# Designing a minibinder for an Algoriphagus response regulator receiver domain

The target is a response regulator receiver domain-containing protein from Algoriphagus.

Target sequence: MSEPKKILVGEDSSIIINLTKNVLAFENYQMKAARNGKQVLDLLANEDFDLILMDITMPVMDGVQCTKEIRSLADPKKSKLPIIAISGNAPNYTPEEFRKFGFNDFIQKPLDYDVVLATVKKFLS

Starting binder sequence: DVEEELRKIFREFLSDLSKPVEEYEEKGGDDEEAKEEFHEEALKIMNEKKDELVKVIKTHDHHHHDDHELFEKFINRFYSILYDLFFP

In silico complex, binder last:
């Protein structure tokens, strides 16, 4: 009997966190939220996760810097996690640039939760 | 499957909210006119999706007690989400 997959969400908006939590709960995913890249790293140090949804724009430490630090971790269970970028309304980076930063895929805002779920399922198969 | 159709409407509800949320947050979050515009749009979206839920239930409403409970589950979740948005 397998436990539900656990998703870490890096997102500064409490509203988007709440919307995302509601979608993931209906799909039987567990979720924890972090409001900046530093909190993402703190949660990863203390808990196991199966996938990260990472907003690239966050205070204190943005998602690009956070992802680079995650990829540099010695523990491959952490450093090789699927990380999906959430990009703002205007494109900030090309797909090639996202891959160079260490992201496995990206989703553009405003969020379409069918796209979010399809992307999450792609990496948690 | 009735439940999957309702789940799809629920995901559409949350997806439809995401753009108004982004527009509201771009205005800084302490603009009362922007807040009221956001609340009005959110209520409009909820009512449109609630009508879609009702339509699905009426289309499949036969000998299933579970359909009423399932409808109430989704309706209660819609209102809970709006409450959290309006009273954070």
């Amino acid at each position: 009997m397998s436990e539900p997959k656990k998703i870490l969400v890096g997102e500064d908006s409490s509203i988007i966190i709440n919307l995302t939590k509601n979608v993931l709960a209906f799909e039987n995913y567990q979720m924890k939220a972090a409001r900046n890249g530093k909190q993402v790293l703190d949660l990863l140090a203390n808990e196991d996760f199966d996938l990260i949804l990472m907003d690239i724009t966050m205070p204190v430490m943005d998602g690009v810097q956070c992802t680079k630090e995650i990829r540099s971790l010695a523990d491959p269970k952490k450093s090789k996690l699927p990380i999906i970028a959430i990009s703002g309304n205007a494109p900030n980076y090309t797909p090639e640039e996202f891959r160079k930063f260490g992201f496995n895929d990206f989703i553009q805002k405003p969020l379409d939760y069918d796209v979010v779920l399809a992307t999450v399922k792609k990496f948690l198969s | 499957d009735v439940e999957e159709e309702l789940r799809k409407i629920f995901r559409e509800f949350l997806s439809d909210l995401s753009k108004p949320v982004e527009e509201y947050e771009e205005k800084g979050g302490d603009d009362e006119e922007a807040k009221e515009e956001f609340h009005e749009e959110a209520l409009k979206i909820m009512n449109e999706k609630k009508d879609e839920l009702v339509k699905v239930i009426k289309t499949h409403d036969h000998h299933h007690h579970d359909d009423h409970e399932l409808f109430e589950k989704f309706i209660n979740r819609f209102y809970s989400i709006l409450y959290d948005l309006f009273f954070p």

All structures and binding effects described here are computed predictions, not laboratory measurements.

## I81T

How does binding shift, if at all, with I81T? It is predicted to shift downward. Ile81, on the binder's third helix, rests against the target's Asn22, whereas the smaller, polar threonine only grazes Asn22 and Leu19. Looser packing may be the cost.

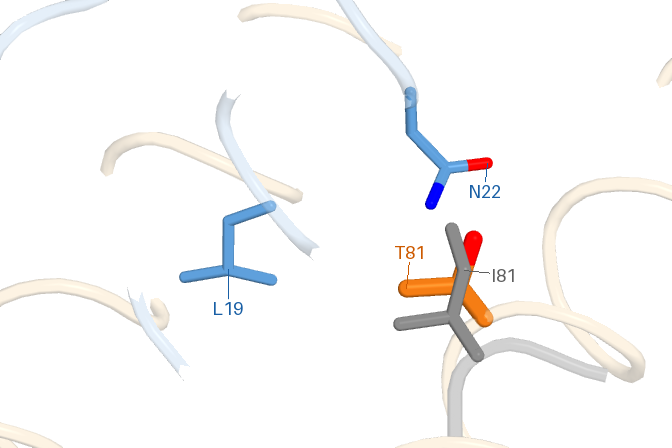
I81T beside target Leu19 and Asn22, with the old side chain gray, the new one orange and target residues blue. Throughout, dashed lines are the polar contacts of just the one model drawn; the text counts only contacts that most of the models share.

## S15Y/E25K

Is the binder improved by S15Y/E25K? It appears not; predicted binding worsens sharply. On the binder's first helix, Ser15 hydrogen-bonds to the backbone of target Tyr113, and Glu25 to target Ser13. The mutant cannot be placed reliably on the target, so contacts cannot show which mutation is responsible.

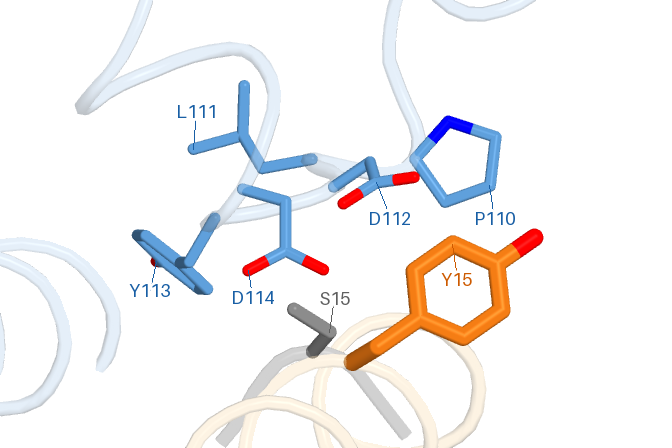
S15Y near target residues Pro110 through Asp114.

## S15K

Does S15K bring stronger binding than the best design so far? No, modelled binding weakens greatly. Lysine forms a salt bridge with target Asp112 but gives up the hydrogen bond to Tyr113, and binder Arg11, Ser18 and Val21 each lose packing. The charge pair seems a poor substitute for serine's close fit.

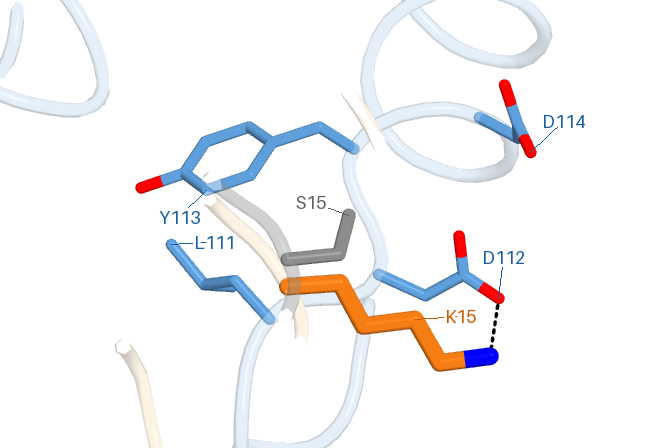
S15K near target residues Leu111 through Asp114.

## L14I/E25T

Should L14I/E25T go into affinity maturation? No; the pair seems to undermine predicted binding severely. Leu14, on the first helix, nestles among target Leu19, Asn22, Val23 and Tyr113. Isoleucine, which branches closer to the backbone, loses Asn22, while Thr25 loses the hydrogen bond to target Ser13. Either loss could matter.

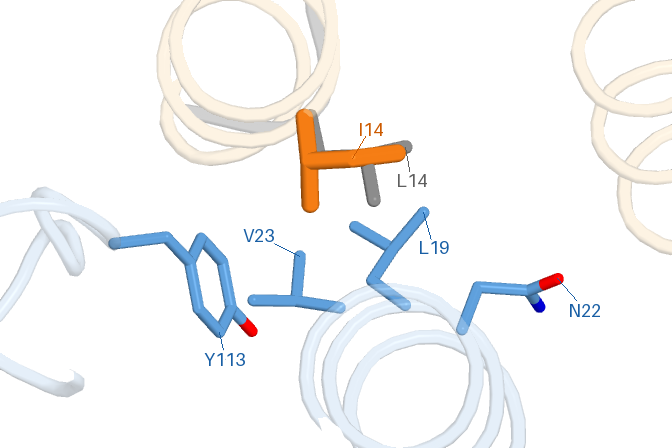
L14I among target Leu19, Asn22, Val23 and Tyr113.

## S15N/L85N

How does S15N/L85N compare with the best design so far? It probably underperforms in the prediction. Asn15 keeps the bond to target Tyr113 and adds one to Asp112. On the third helix, Asn85 trades leucine's hydrophobic contact with target Ile15 for a hydrogen bond to Asn18. Binder Arg7 and Arg11 also lose their salt bridges to target Glu27, so the new bonds come at a price.

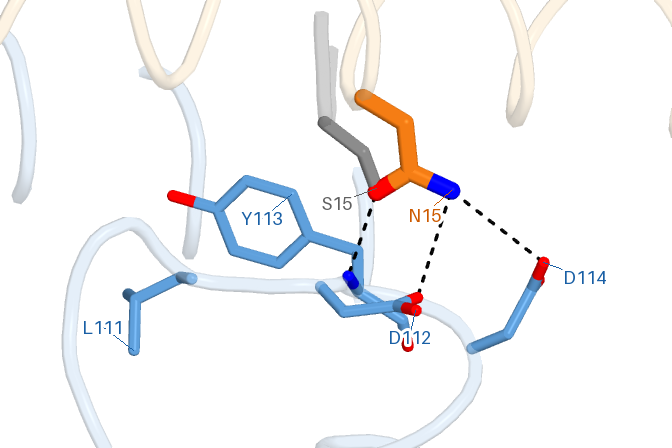
S15N near target residues Leu111 through Asp114.

## V21I

How would V21I change engagement with the target? It is expected to weaken it. Val21, on the first helix, lies against target Ile15 and Ile16. Isoleucine also reaches target Leu19, but binder Leu17 loses its own contact with that residue, suggesting that the extra carbon crowds the site.

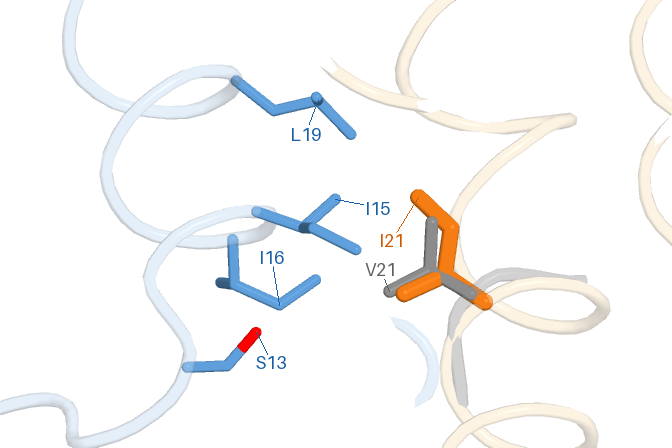
V21I beside target Ser13, Ile15, Ile16 and Leu19.

## R7F/E22T

Which way, if any, does binding move with R7F/E22T? It shows no appreciable shift in the model. Near the start of the first helix, Arg7 bonds to the backbone of target Phe26 and pairs with Glu27. Phenylalanine instead lies against both, plus Val23 and Leu117, while Thr22 lets go of target Lys109. Hydrophobic gains may offset the losses.

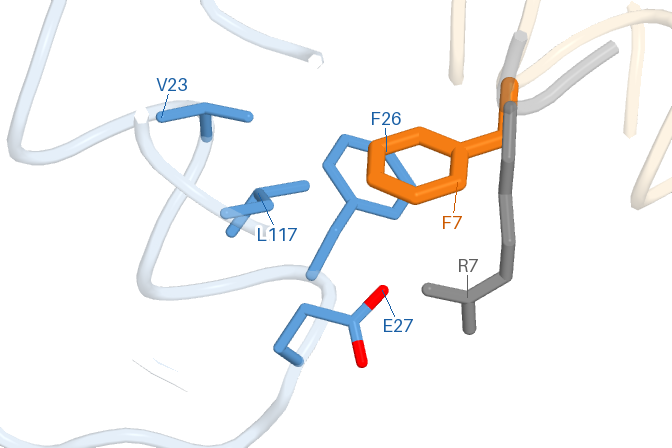
R7F beside target Val23, Phe26, Glu27 and Leu117.

## V21L

Does V21L improve the binder? It appears not; computed binding is much worse. Leucine still touches target Ile15 but loses Ile16. Like the isoleucine result, this suggests that the site has little room for a side chain larger than valine.

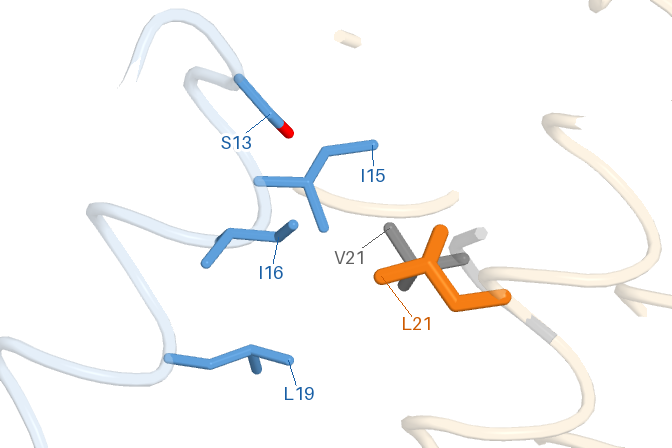
V21L beside target Ser13, Ile15, Ile16 and Leu19.

## L14W/I81L

Does L14W/I81L bind more strongly than the best design so far? No, predicted binding falls steeply. Trp14 keeps leucine's partners, and Leu81 moves from target Asn22 to Leu19. Binder Phe10, Ser15 and Lys73 each lose a contact, perhaps because the bulky ring props the surfaces apart, though the two mutations are not separated.

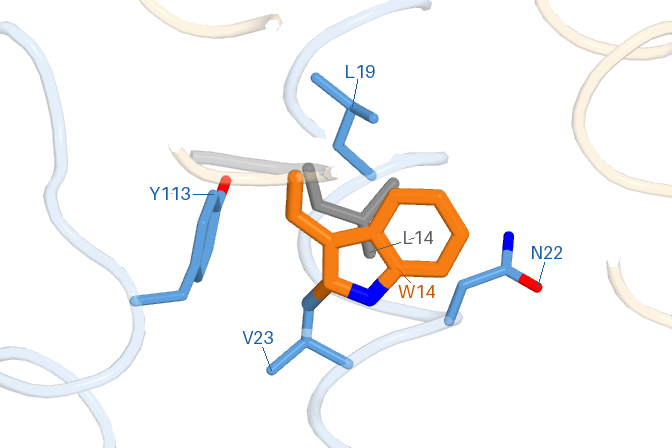
L14W among target Leu19, Asn22, Val23 and Tyr113.

## F10Y

Does F10Y belong in affinity maturation? It is optional; modelled binding seems unaffected. Phe10, on the first helix, touches target Asn22 and Phe26, and tyrosine keeps only Phe26. Binder Arg77 also loses its hydrogen bond to Asn22. The contacts do not explain why these losses are tolerated.

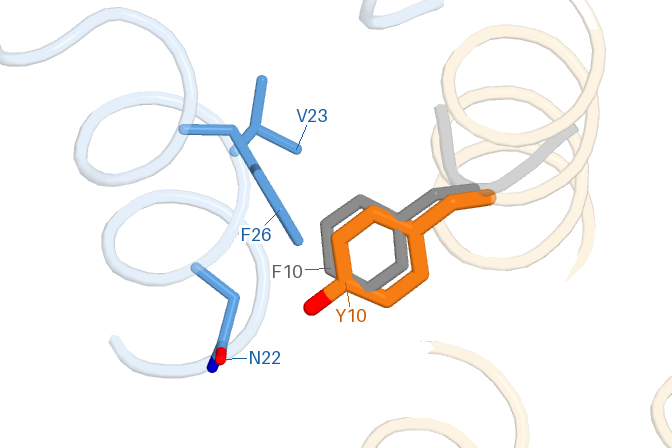
F10Y beside target Asn22, Val23 and Phe26.

## S15A

How does S15A measure up to the best design so far? It probably falls far short, and the prediction finds no dependable binding arrangement. Alanine is serine without its hydroxyl, so bulk cannot be the problem. The hydrogen bond to the backbone of target Tyr113 is the likely missing piece.

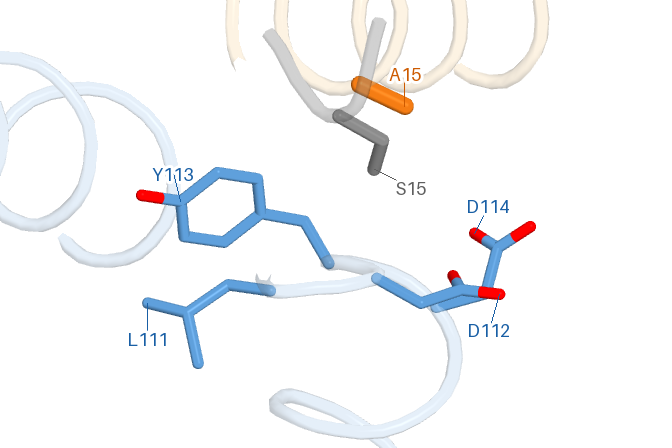
S15A near target residues Leu111 through Asp114.

## V21T/D84F

What would V21T/D84F do to engagement? It is predicted to strengthen it, and this becomes the best design so far. Threonine, similar in shape to valine, keeps target Ile15 and Ile16. On the third helix, Asp84 only brushes target Asn18, whereas phenylalanine covers Ser14, Ile15 and Asn18. Phe38, on the binder's second helix, now meets Ile15 too. Burying that hydrophobic residue plausibly helps, but neither mutation is tested alone.

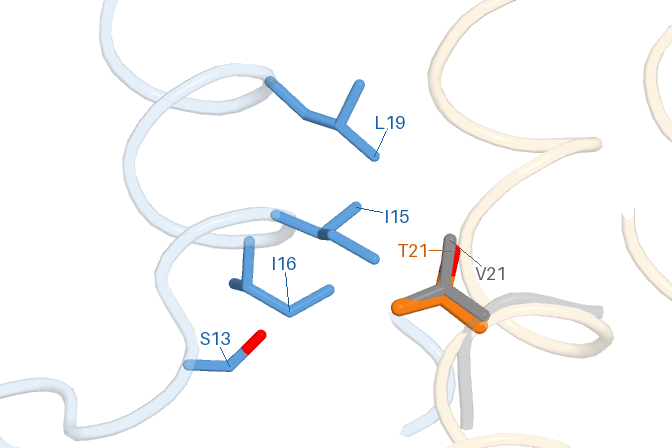
V21T beside target Ser13, Ile15, Ile16 and Leu19.

## F74V

How does binding shift, if at all, when F74V is added? It shifts upward in the prediction, so the mutation is kept. Valine, on the third helix, still touches target Phe26, which binder Leu70 now reaches as well. Binder Arg11 and Leu14 pick up contacts with target Val23 and Asn22, respectively. Removing the large ring may let the helices settle closer to the target.

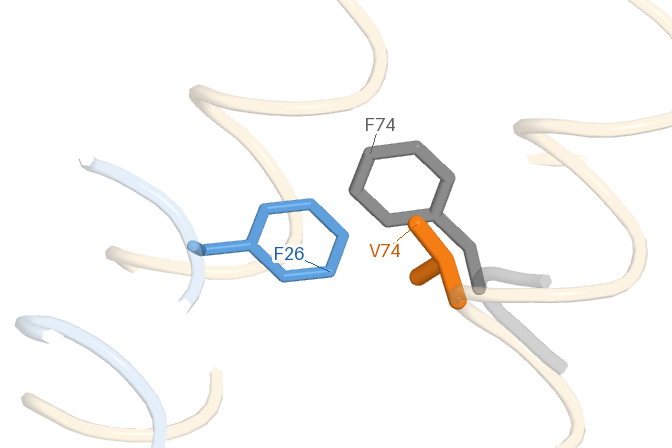
F74V against target Phe26.

## E26A/L85I

Is this binder improved by E26A/L85I? It appears so; predicted binding rises and both mutations carry forward. Binder position 26, on the first helix, has no lasting contact with the target before or after, and Ile85 touches target Ile15 just as leucine did. The contacts leave the gain unexplained.

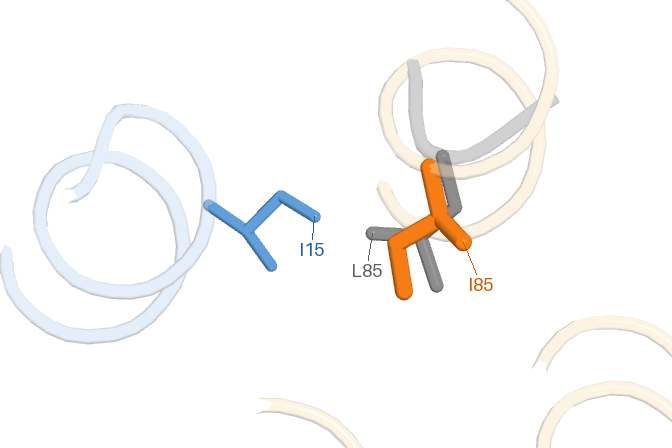
L85I against target Ile15.

## E22L/I81V

Does E22L/I81V bring stronger binding than the best design so far? No, computed binding weakens. Binder Glu22 by now forms a salt bridge with target Lys109; leucine touches Lys109 and Pro110 but cannot pair with the charge. Val81 keeps target Asn22, while binder Leu70 and Ile85 lose their holds on target Phe26 and Ile15. Any of these losses could contribute.

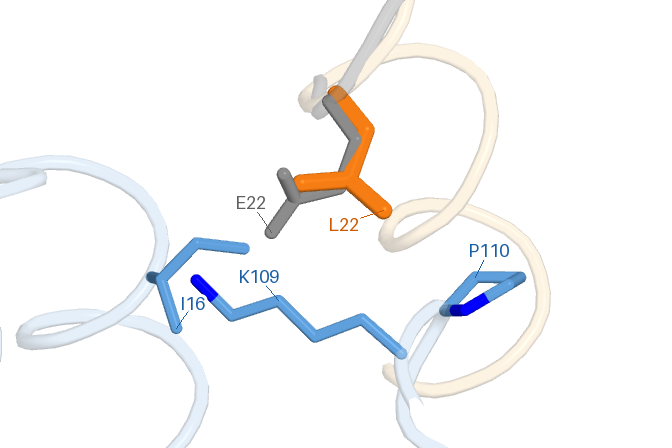
E22L beside target Ile16, Lys109 and Pro110.

## R77I/I81V

Should R77I/I81V go into affinity maturation? It is optional; predicted binding seems unchanged, and the pair is not kept. On the third helix, Ile77 replaces arginine's hydrogen bond to target Asn22 with packing against Asn22 and Phe26. Val81 only skims the target, so one change may compensate for the other.

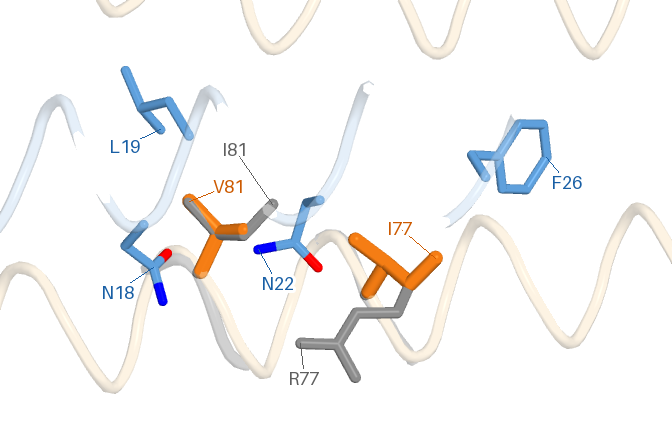
R77I and I81V beside target Asn18, Leu19, Asn22 and Phe26.

## S15T

How does S15T compare with the best design so far? It probably matches it in the model, so serine stays. Threonine preserves the hydrogen bond to the backbone of target Tyr113 and also touches Asp112. A small side chain with a hydroxyl seems to be what this site needs.

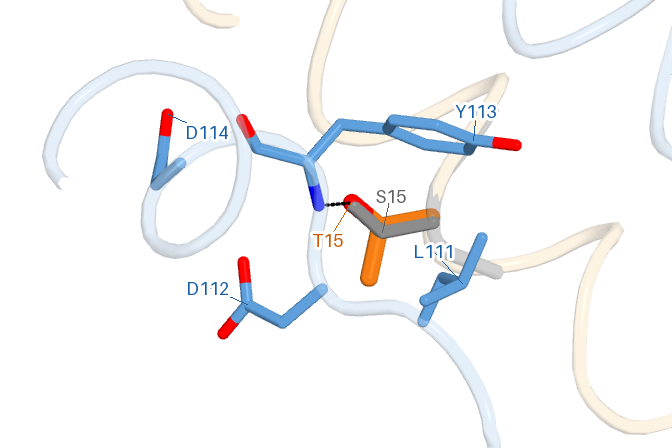
S15T near target residues Leu111 through Asp114.

## S18A

How would S18A change engagement? It is expected to leave it much the same and is not adopted. Ser18, on the first helix, hydrogen-bonds to the backbone of target Leu111. Alanine loses that bond but stays against Leu111, so this hydroxyl, unlike that of Ser15, looks dispensable.

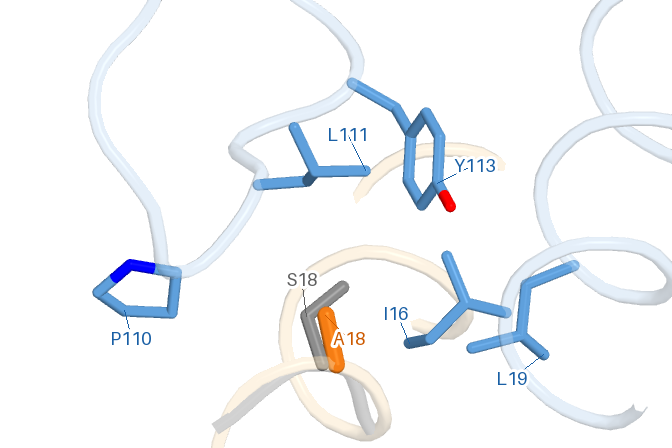
S18A among target Ile16, Leu19, Pro110, Leu111 and Tyr113.

## S15F/E22W

Which way, if any, does binding move with S15F/E22W? It is predicted to drop sharply. Phe15 lies along target Pro110, Leu111 and Asp112, and Trp22 spreads over Gly88, Asn89, Lys109 and Pro110. The hydrogen bond to Tyr113 and the salt bridge to Lys109 both vanish, and the broader contact apparently cannot replace them.

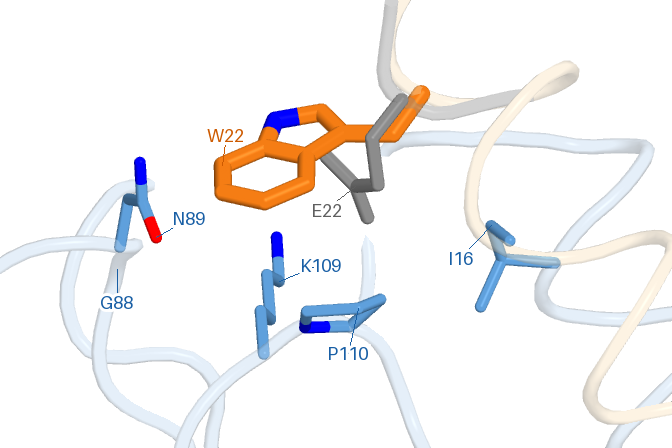
E22W beside target Ile16, Gly88, Asn89, Lys109 and Pro110.

## The final design

The best design overall carries V21T/E26A/F74V/D84F/L85I. It is predicted to bind far better than the starting binder, with a confidently modelled interface.

Final sequence: DVEEELRKIFREFLSDLSKPTEEYEAKGGDDEEAKEEFHEEALKIMNEKKDELVKVIKTHDHHHHDDHELFEKVINRFYSILYFIFFP

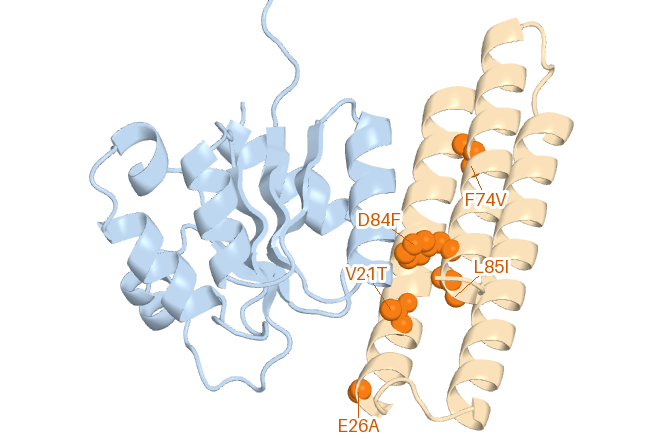
The final complex, with the target pale blue, the binder pale orange and side chains that differ from the start as orange spheres.

## What this target wants

The predictions favor a binder whose first and third helices cover the target's helical face from Ile15 to Phe26, with the first also anchored at Tyr113. That anchor needs serine or threonine at binder position 15, bonding to the target backbone. Every design that loses this bond fares far worse.

At the center, they favor leucine at binder position 14, against target Leu19, Asn22, Val23 and Tyr113, although its replacements are tested only in pairs. Position 21 suits a compact, branched side chain, valine or threonine, against target Ile15 and Ile16; isoleucine and leucine are best avoided there.

Around these, the favored design surrounds target Ile15 with binder Phe38, Phe84 and Ile85, and target Phe26 with binder Phe10, Leu70 and a small Val74. Isoleucine is preferred to threonine at 81, and Glu22 is a reasonable partner for target Lys109. Binder positions 7, 10, 18 and 77 appear more forgiving. An added salt bridge or broader contact is no guarantee of better predicted binding when it displaces the anchor or crowds the center.